# Mutating an antibody Fv against a LuxR family regulator

A glycine in a helix was the most distinctive residue of this site, a spot on the target's surface with no side chain at all. The target was a LuxR family transcriptional regulator from Gryllotalpicola, possibly a single domain of it, and the binder was an antibody Fv. Every structure and binding outcome here was a computational prediction, and none came from an assay.

Target sequence: MPEPHDDYDLTGRELQILGLLAHGLTAAAIGRYLRISDRTVRKHLENSYRKLHCSDRLVAVDRARAAGLLPKLPIVPPSAEARES

Starting design: VH: EVQLVESGGGLVQPGGSLRLSCATSGYDFDDLLLHWVRQAPGKGLEWVASIRVVFSWANYNQRFKGRFTISLDKSKRTAYLQMNSLRAEDTAVYYCASFHHRYRDYWGQGTLVTVSS VL: DIQMTQSPSSLSASVGDRVTITCRASQSVYYLGSNSLHWYQQKPGKAPKVLISYASRLQSGVPSRFSGSGSGTDFTLTISSLQPEDFATYYCQHRYSYTYTFGQGTKVEIK

Structure prediction before any mutation:
């Protein structure tokens, strides 16, 4: 049984990545935005899934939102043009 | 160990303004959820505002909306509480806190704000 | 916002007494399989100390005479046999829906 947490012990970087994931960015796009590798993004997501007790990105985002960890208003993500680049 | 040190308290006239500071150390600043909690002399604890540092995302007790604003300076690992239009009932010790880290809550020592003529 | 009401506001008790304090939330604080309801102890001149998290989870280092129960909107803190160091003010707090509201407190005094 997972222990209840206010924040599941997620780091600030893990929250950033989950927030960007919640706005529909791919791991590659997140990596470009944060200036880290796609591999590093995937590792943060893997750690986030373990802390959230899930294995699926939709469940992870849903749990993070439901726990109040992500803002209701969008983080200002890259424009649609930036995502296509 | 997370350490939280409040400062900026003092005597201010009604209608005046004051900015409190919460300097943090011993933890990655972006990992923190910081709170301001106040306690008037002989009274109970009252949550004022919180900020999720990584998002600069603040939430306020509805009683204080419009008068108090929380903000950050990430380069100084410091959160601020700007208090405007102060009233006598705002006299309190103001604590900076971070609730429910893996092991325990962290609280500062508090800074006293006195609103009096 | 969810309002938190404690009862009683104060009480007088003797060492060895069983003490109960109640906390009522204006709406359910049940969230993600648990109750977002926490109990704090505060002694004069000191910062508050968490005793119980998520309604019933005793924090490390807190004596077993403290216990919490309840769910949804109605919660109880119990001290089974009051000790001299337990004379303090107790607060409930919820952390539901991005807000962090305390109850008004219950002062436990020596009789």
């Amino acid at each position: 049984m997972p222990e209840p947490h206010d924040d599941y012990d997620l780091t600030g970087r893990e929250l950033q990545i989950l927030g960007l994931l919640a706005h529909g960015l791919t791991a590659a796009a997140i990596g470009r935005y944060l200036r880290i590798s796609d591999r590093t993004v995937r590792k943060h997501l893997e750690n986030s899934y373990r802390k959230l007790h899930c294995s699926d990105r939709l469940v992870a985002v849903d749990r993070a939102r439901a726990a109040g960890l992500l803002p209701k208003l969008p983080i200002v993500p890259p424009s649609a043009e930036a995502r296509e680049s | 160990e997370v350490q939280l040190v409040e400062s900026g308290g003092g005597l201010v006239q009604p209608g005046g303004s004051l900015r409190l500071s919460c300097a943090t150390s011993g933890y990655d600043f972006d990992d923190l959820l910081l709170h301001w909690v106040r306690q008037a002399p002989g009274k109970g604890l009252e949550w004022v505002a919180s900020i999720r540092v990584v998002f600069s995302w603040a939430n306020y007790n509805q009683r204080f909306k419009g008068r108090f604003t929380i903000s950050l300076d990430k380069s100084k690992r410091t959160a601020y509480l700007q208090m405007n239009s102060l009233r006598a009932e705002d006299t309190a010790v103001y604590y900076c806190a971070s609730f429910h880290h893996r092991y325990r809550d962290y609280w500062g020592q508090g800074t006293l704000v006195t609103v009096s003529s | 916002d969810i309002q938190m009401t404690q009862s009683p506001s104060s009480l007088s008790a003797s060492v060895g007494d069983r003490v109960t304090i109640t906390c009522r939330a204006s709406q359910s604080v049940y969230y993600l399989g648990s109750n977002s309801l926490h109990w704090y102890q505060q002694k004069p001149g000191k910062a508050p100390k968490v005793l119980i998290s998520y309604a019933s989870r005793l924090q490390s280092g807190v004596p077993s005479r403290f216990s919490g129960s309840g769910s949804g909107t109605d919660f109880t803190l119990t001290i089974s046999s009051l000790q001299p160091e337990d004379f303090a003010t107790y607060y409930c707090q919820h952390r539901y829906s991005y807000t962090y509201t305390f109850g008004q407190g219950t002062k436990v005094e020596i009789k």

Heavy-chain residues carry the prefix H:, light-chain residues L:, and target residues none. Numbering is sequential along each chain and follows no antibody scheme.

At the start, CDR-H2 covered the glycine, G12, along with L15 and Q16 in the same helix and L70 and P71 in a later loop. H:D31 lay against T11. CDR-H3 and the light chain met the acidic stretch from E3 to D9, and the light chain also reached A66, G68 and K72. Each step was compared with the reference, the best design up to that point.

## Step 1: H:Y103R, L:S34R and L:Y96S

These mutations together were predicted to strengthen binding, and the design became the reference. In CDR-H3, H:Y103 had made no lasting contact, whereas arginine formed a salt bridge with D9, which H:R102 gave up. L:R34 in CDR-L1 rested against P4 as serine had, and neither residue at L:96 in CDR-L3 engaged the target. The binder moved somewhat, losing the packing of L:Y31 with A66 and L:Y98 with G68. Added positive charge may have suited the acidic stretch, but no single mutation could be credited.

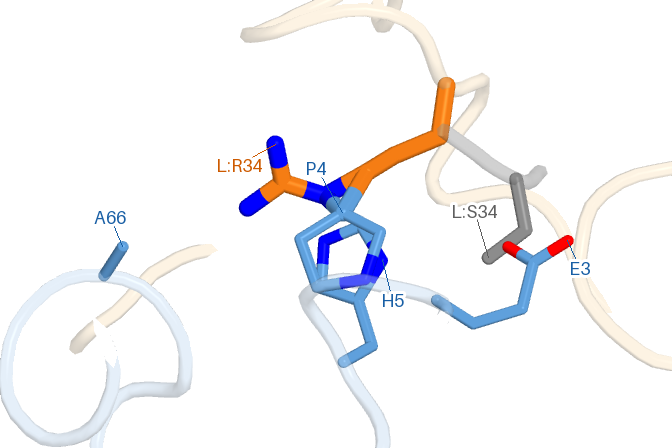
L:S34R beside E3, P4, H5 and A66, with the old side chain gray, the new one orange and the target's residues blue. Only one of the repeated predictions is pictured each time, with dashes for its possible hydrogen bonds; the discussion ignores those that don't recur across predictions.

## Step 2: H:D31W, H:W57F and L:R34Q

Predicted affinity fell, and the reference was kept. In CDR-H1, tryptophan traded the aspartate's T11 contact and hydrogen bond to the G12 backbone for packing against G12, R13 and Q16. H:F57 in CDR-H2 still met L70 and P71, while L:Q34 left P4 and only grazed Y8. The binder took a different pose, so blame could not be apportioned.

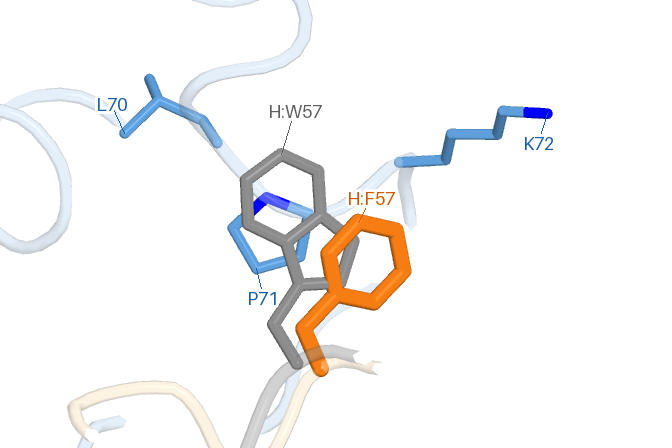
H:W57F near L70, P71 and K72, with the old binder laid onto the new pose.

## Step 3: L:Y31F

Removing this CDR-L1 hydroxyl left predicted affinity about level, and the mutation was dropped. Tyrosine had no stable contact in the reference. Phenylalanine leaned against P4, and as the binder repositioned, L:S97 gained a hydrogen bond to the A66 backbone. Neither addition brought a net benefit.

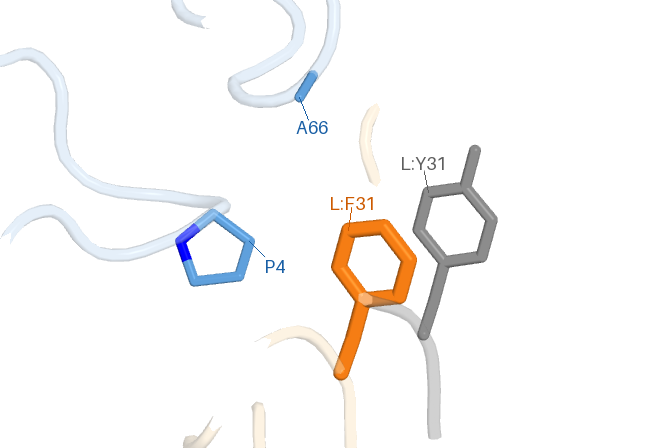
L:Y31F with target residues P4 and A66.

## Step 4: H:R52Y, L:Y54L and L:Y98I

This combination was predicted to weaken binding greatly and was discarded. H:Y52 in CDR-H2 kept the arginine's contact with L15. Leucine at L:54 in CDR-L2 lost the tyrosine's hydrogen bond to the H5 backbone, and L:98 in CDR-L3 went from K72 to P4. In the adjusted pose CDR-H1 gained polar contacts, including a salt bridge from H:D28 to R13, but H:V54 left L15 and H:F55 left L70. The loss of that nonpolar packing may have outweighed the gains.

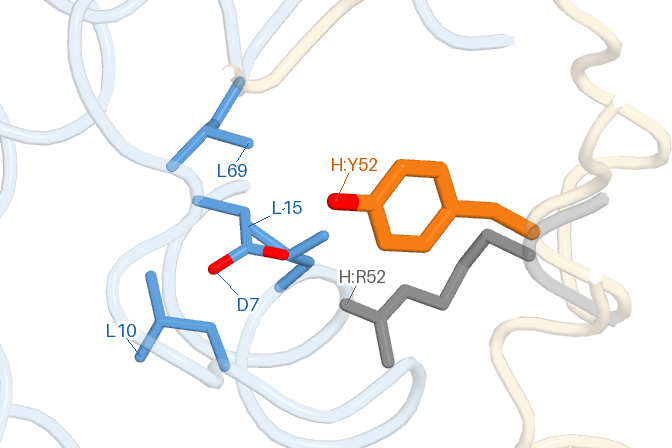
H:R52Y among D7, L10, L15 and L69, with the old binder superposed on the new pose.

## Step 5: H:V54F

Predicted affinity fell steeply with this CDR-H2 mutation, so valine stayed. Valine had fitted against G12, L15 and Q16, whereas phenylalanine met R13 in place of L15. The binder was displaced, H:D31 lost its hydrogen bond to G12, and H:F55 and H:W57 both left L70. New contacts from H:R52 to D7 and L:R34 to Y8 did not compensate. The space over the glycine was probably too shallow for a ring.

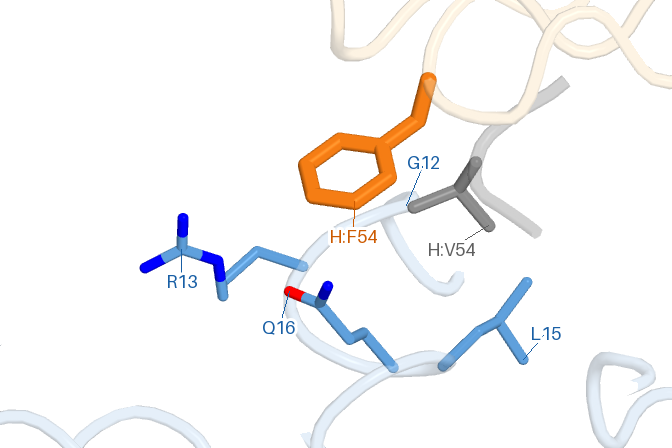
H:V54F against G12, R13, L15 and Q16.

## Step 6: H:F55L, H:R102M and L:R57G

A large fall in predicted affinity followed, and none of these was retained. H:F55 in CDR-H2 had spanned L15, Q16, L70 and P71, which leucine merely brushed. Methionine could not keep the salt bridge between H:R102 and D6, and L:57 in CDR-L2 was idle both before and after. The binder slid, gaining light-chain contacts at A66 and L70 but losing heavy-chain contacts with T11, L15 and D9. The missing aromatic ring was a plausible cause, though it was not isolated here.

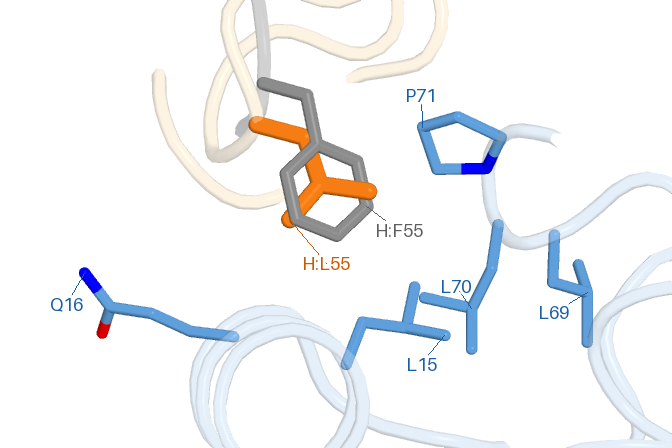
H:F55L with L15, Q16, L69, L70 and P71.

## Step 7: H:R52K

Lysine was predicted to weaken binding, and arginine remained. H:R52 had lain against L15, while lysine only skimmed L15 and L69. Since the charge was unchanged, the result suggested that the reach or shape of arginine mattered beside these leucines.

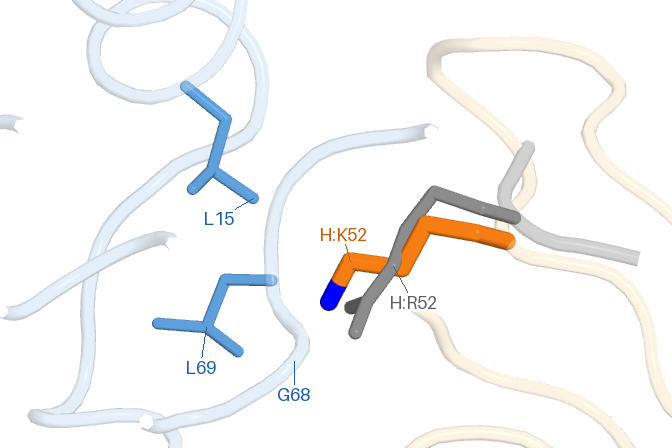
H:R52K next to L15, G68 and L69.

## Step 8: L:S97P

Predicted affinity rose with this CDR-L3 mutation, which was carried into a new reference. Serine had lightly touched G68, and proline was just as loosely placed against A66, A67 and G68. The larger change came in CDR-L1: after a shift of the binder, L:Y31 and L:L32 packed against A66, and L:Y31 hydrogen-bonded to its backbone. A compact nonpolar residue may have helped the light chain settle beside these alanines.

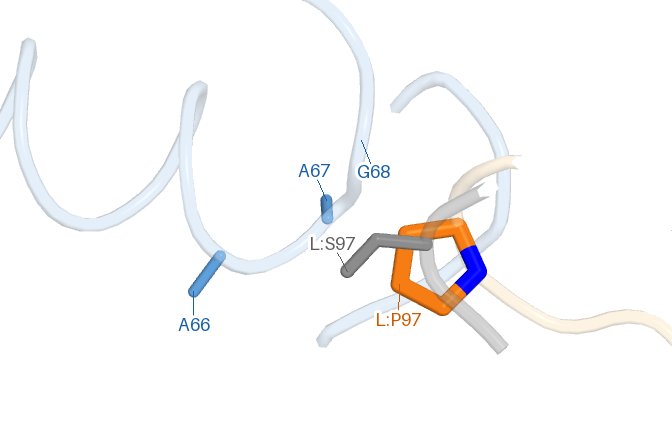
L:S97P near A66, A67 and G68.

## Step 9: H:R102S

Predicted binding was essentially unchanged, and the reference stood. Serine gave up the salt bridge that this CDR-H3 arginine now made with E3, while L:R34 gained a hydrogen bond to the H5 backbone. H:R102 had paired with D9, D6 and E3 in successive references, which suggested a loose, replaceable interaction.

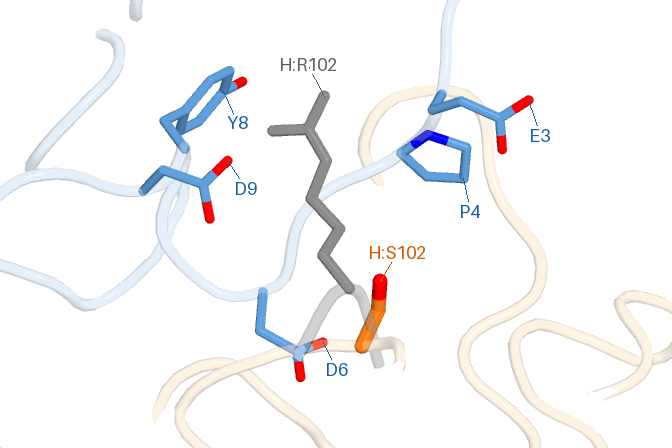
H:R102S with E3, P4, D6, Y8 and D9.

## Step 10: H:F99L

This CDR-H3 mutation made no real difference to predicted affinity and was not adopted. Phenylalanine had only grazed D6, and leucine made no persistent contact, although L:R95 gained packing against D6. The position appeared to contribute little directly.

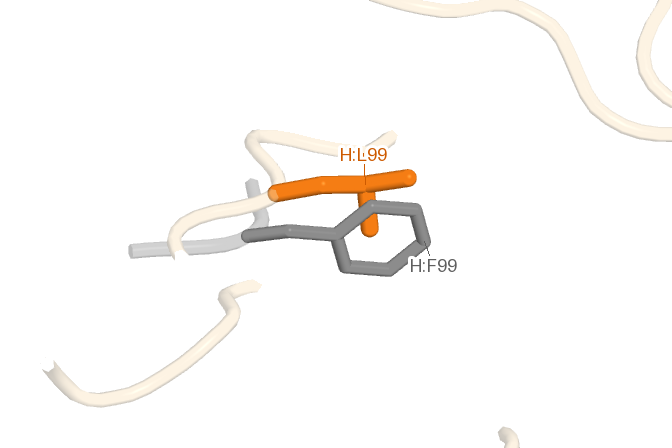
H:F99L, with no target residue close enough to be drawn.

## Step 11: H:V54L

Leucine was predicted to weaken binding sharply, and the reference was kept. It touched G12, L15 and Q16 just as valine had, but H:D31 came off T11, H:F55 came off Q16 and L:L32 left A66. The light chain picked up Y8 and A67 instead. Even one extra carbon, with the branch moved outward, seemed enough to unsettle the neighbors.

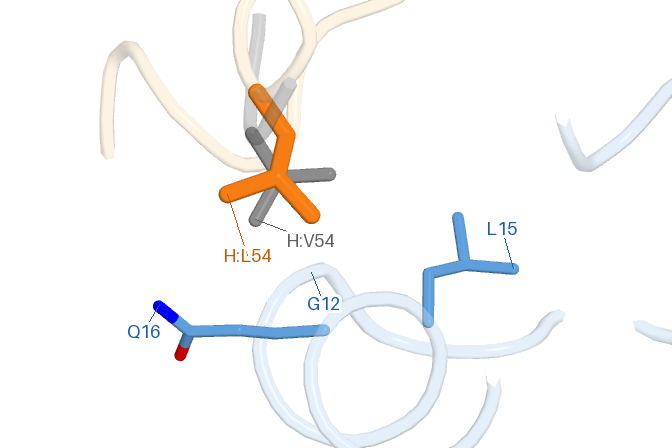
H:V54L against G12, L15 and Q16.

## Step 12: L:R95H

Predicted affinity held steady, so arginine was left in place. Histidine at this CDR-L3 position lost the salt bridge with D6 and formed nothing in return. Exposed charge pairs often yield little because both partners must shed water, which may have applied here.

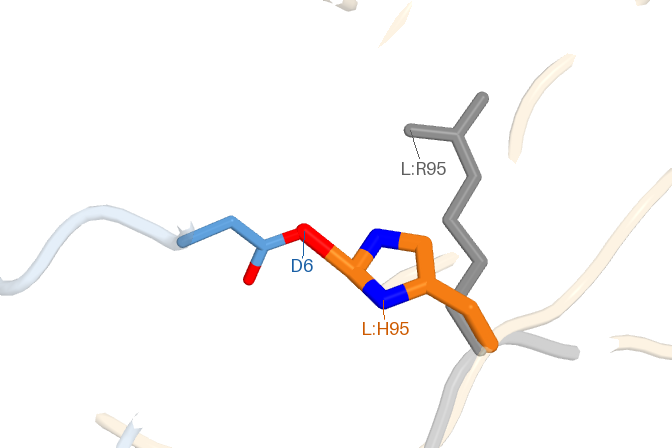
L:R95H beside D6.

## Step 13: H:R103L

Leucine was predicted neither to strengthen nor to weaken binding appreciably, and it was not carried forward. The salt bridge with D9 disappeared, and leucine found no partner. That bridge was therefore unlikely to explain the gain in step 1 by itself.

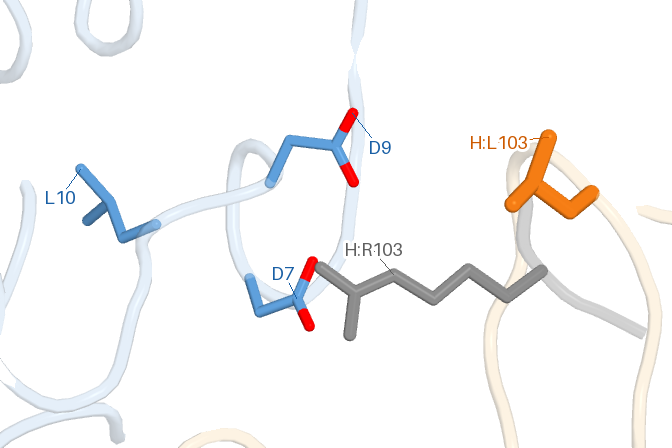
H:R103L near D7, D9 and L10.

## Step 14: H:V54Y

With tyrosine, predicted affinity fell far below that of the reference, which was retained. Valine had nestled against G12, L15 and Q16, but the mutant could not be placed on the target with confidence, so its contacts were unknown. The outcome agreed with those for phenylalanine and leucine, all larger than valine.

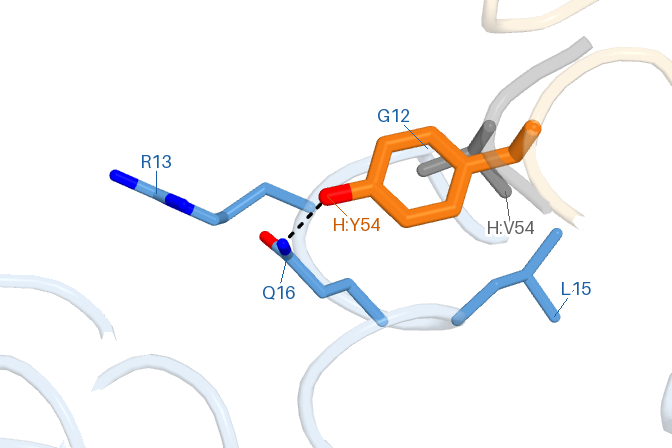
H:V54Y with G12, R13, L15 and Q16.

## Step 15: L:P97V

The predicted affinity stayed much the same, and proline was kept. Valine brushed H5, R65, A66 and G68, as lightly as proline had touched A66 to G68. L:Y31 lost its packing with A66, and L:Y54 exchanged a hydrogen bond to D6 for one to the P4 backbone. Salt bridges appeared from H:R102 to D6 and L:R34 to E3. Proline's rigid ring was apparently not essential.

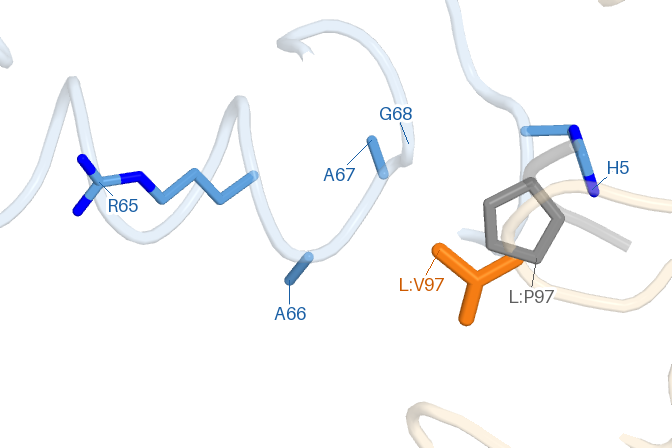
L:P97V among H5, R65, A66, A67 and G68.

## Step 16: H:R52W, L:R34Q and L:Y98F

Binding was predicted to weaken severely, and the set was discarded. Tryptophan kept L15 and added G12. L:Q34 hydrogen-bonded to D6 and lay against Y8, where arginine had only skirted E3, P4 and H5. L:F98 stayed on K72. The binder adopted another pose, and these contacts did not explain the loss, although every design lacking H:R52 had fared worse than its reference.

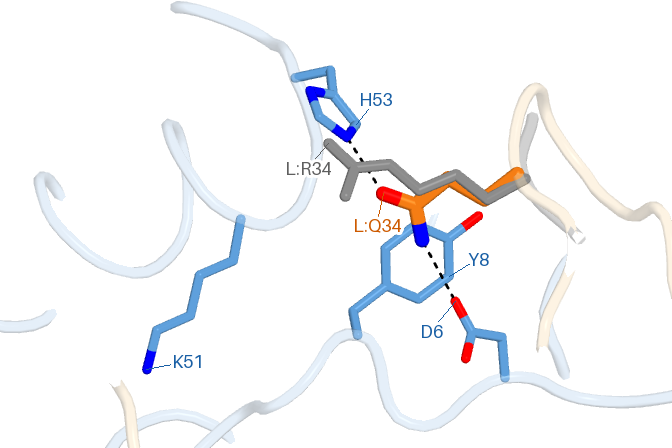
L:R34Q with D6, Y8, K51 and H53, the old binder overlaid on the new pose.

## Step 17: H:F55D

Aspartate brought a heavy fall in predicted affinity, and phenylalanine stayed. The ring's contacts with L15, Q16, L70 and P71 all vanished. As the binder moved, H:D31 left T11, H:V54 left L15 and H:W57 left G68, while H:R52 gained a hydrogen bond to the L69 backbone. A short, charged side chain probably could not cover this largely nonpolar patch, consistent with the poor reach of leucine in step 6.

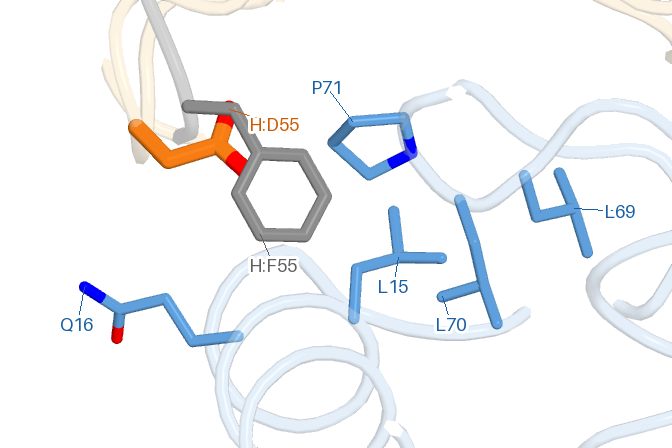
H:F55D facing L15, Q16, L69, L70 and P71.

## Step 18: H:W57Y

Tyrosine was predicted to strengthen binding, and this design became the reference. Tryptophan had covered G68, L70 and P71, whereas tyrosine kept only P71. Meanwhile H:R52 gained packing against L69, and L:Y98 formed a hydrogen bond to the L70 backbone. The smaller ring may have made room for these neighbors. Phenylalanine had been tried only with other mutations, so the role of the hydroxyl remained open.

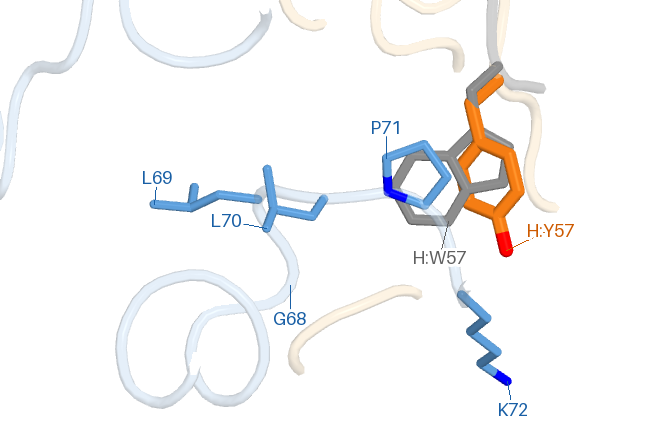
H:W57Y beside G68, L69, L70, P71 and K72.

## The resulting design

The design from step 18 was the best overall, carrying H:W57Y, H:Y103R, L:S34R, L:Y96S and L:S97P. Its predicted affinity was far above that of the start, and its interface was modelled with confidence.

Final design: VH: EVQLVESGGGLVQPGGSLRLSCATSGYDFDDLLLHWVRQAPGKGLEWVASIRVVFSYANYNQRFKGRFTISLDKSKRTAYLQMNSLRAEDTAVYYCASFHHRRRDYWGQGTLVTVSS VL: DIQMTQSPSSLSASVGDRVTITCRASQSVYYLGRNSLHWYQQKPGKAPKVLISYASRLQSGVPSRFSGSGSGTDFTLTISSLQPEDFATYYCQHRSPYTYTFGQGTKVEIK

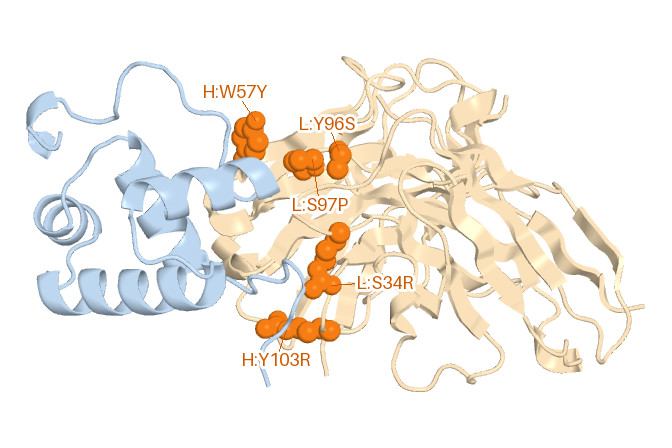
The whole final complex, with the target pale blue, the binder pale orange and the side chains that differ from the start as orange spheres.

## What the predictions favored

The interface appeared to rest on CDR-H2. The predictions favored a small valine at H:54 over G12, L15 and Q16, and phenylalanine at H:55 spanning L15, Q16, L70 and P71. They preferred arginine to lysine at H:52, beside L15 and L69, and tyrosine to tryptophan at H:57, against P71. H:D31 held T11 and the G12 backbone, though it was never mutated alone.

On the light chain, a compact nonpolar residue suited L:97, with proline and valine about equal. L:Y31 and L:L32 against A66, and L:Y98 along G68, L70 and K72, completed the modelled surface, although their individual worth was not established.

The acidic stretch was more tolerant. It accepted arginines, but those at H:102, H:103 and L:95 could each be replaced singly with little predicted cost. The changes to avoid were a larger side chain at H:54, a small or charged one at H:55, and replacement of H:R52. New contacts elsewhere did not make up for disturbing the fit around G12 and L15.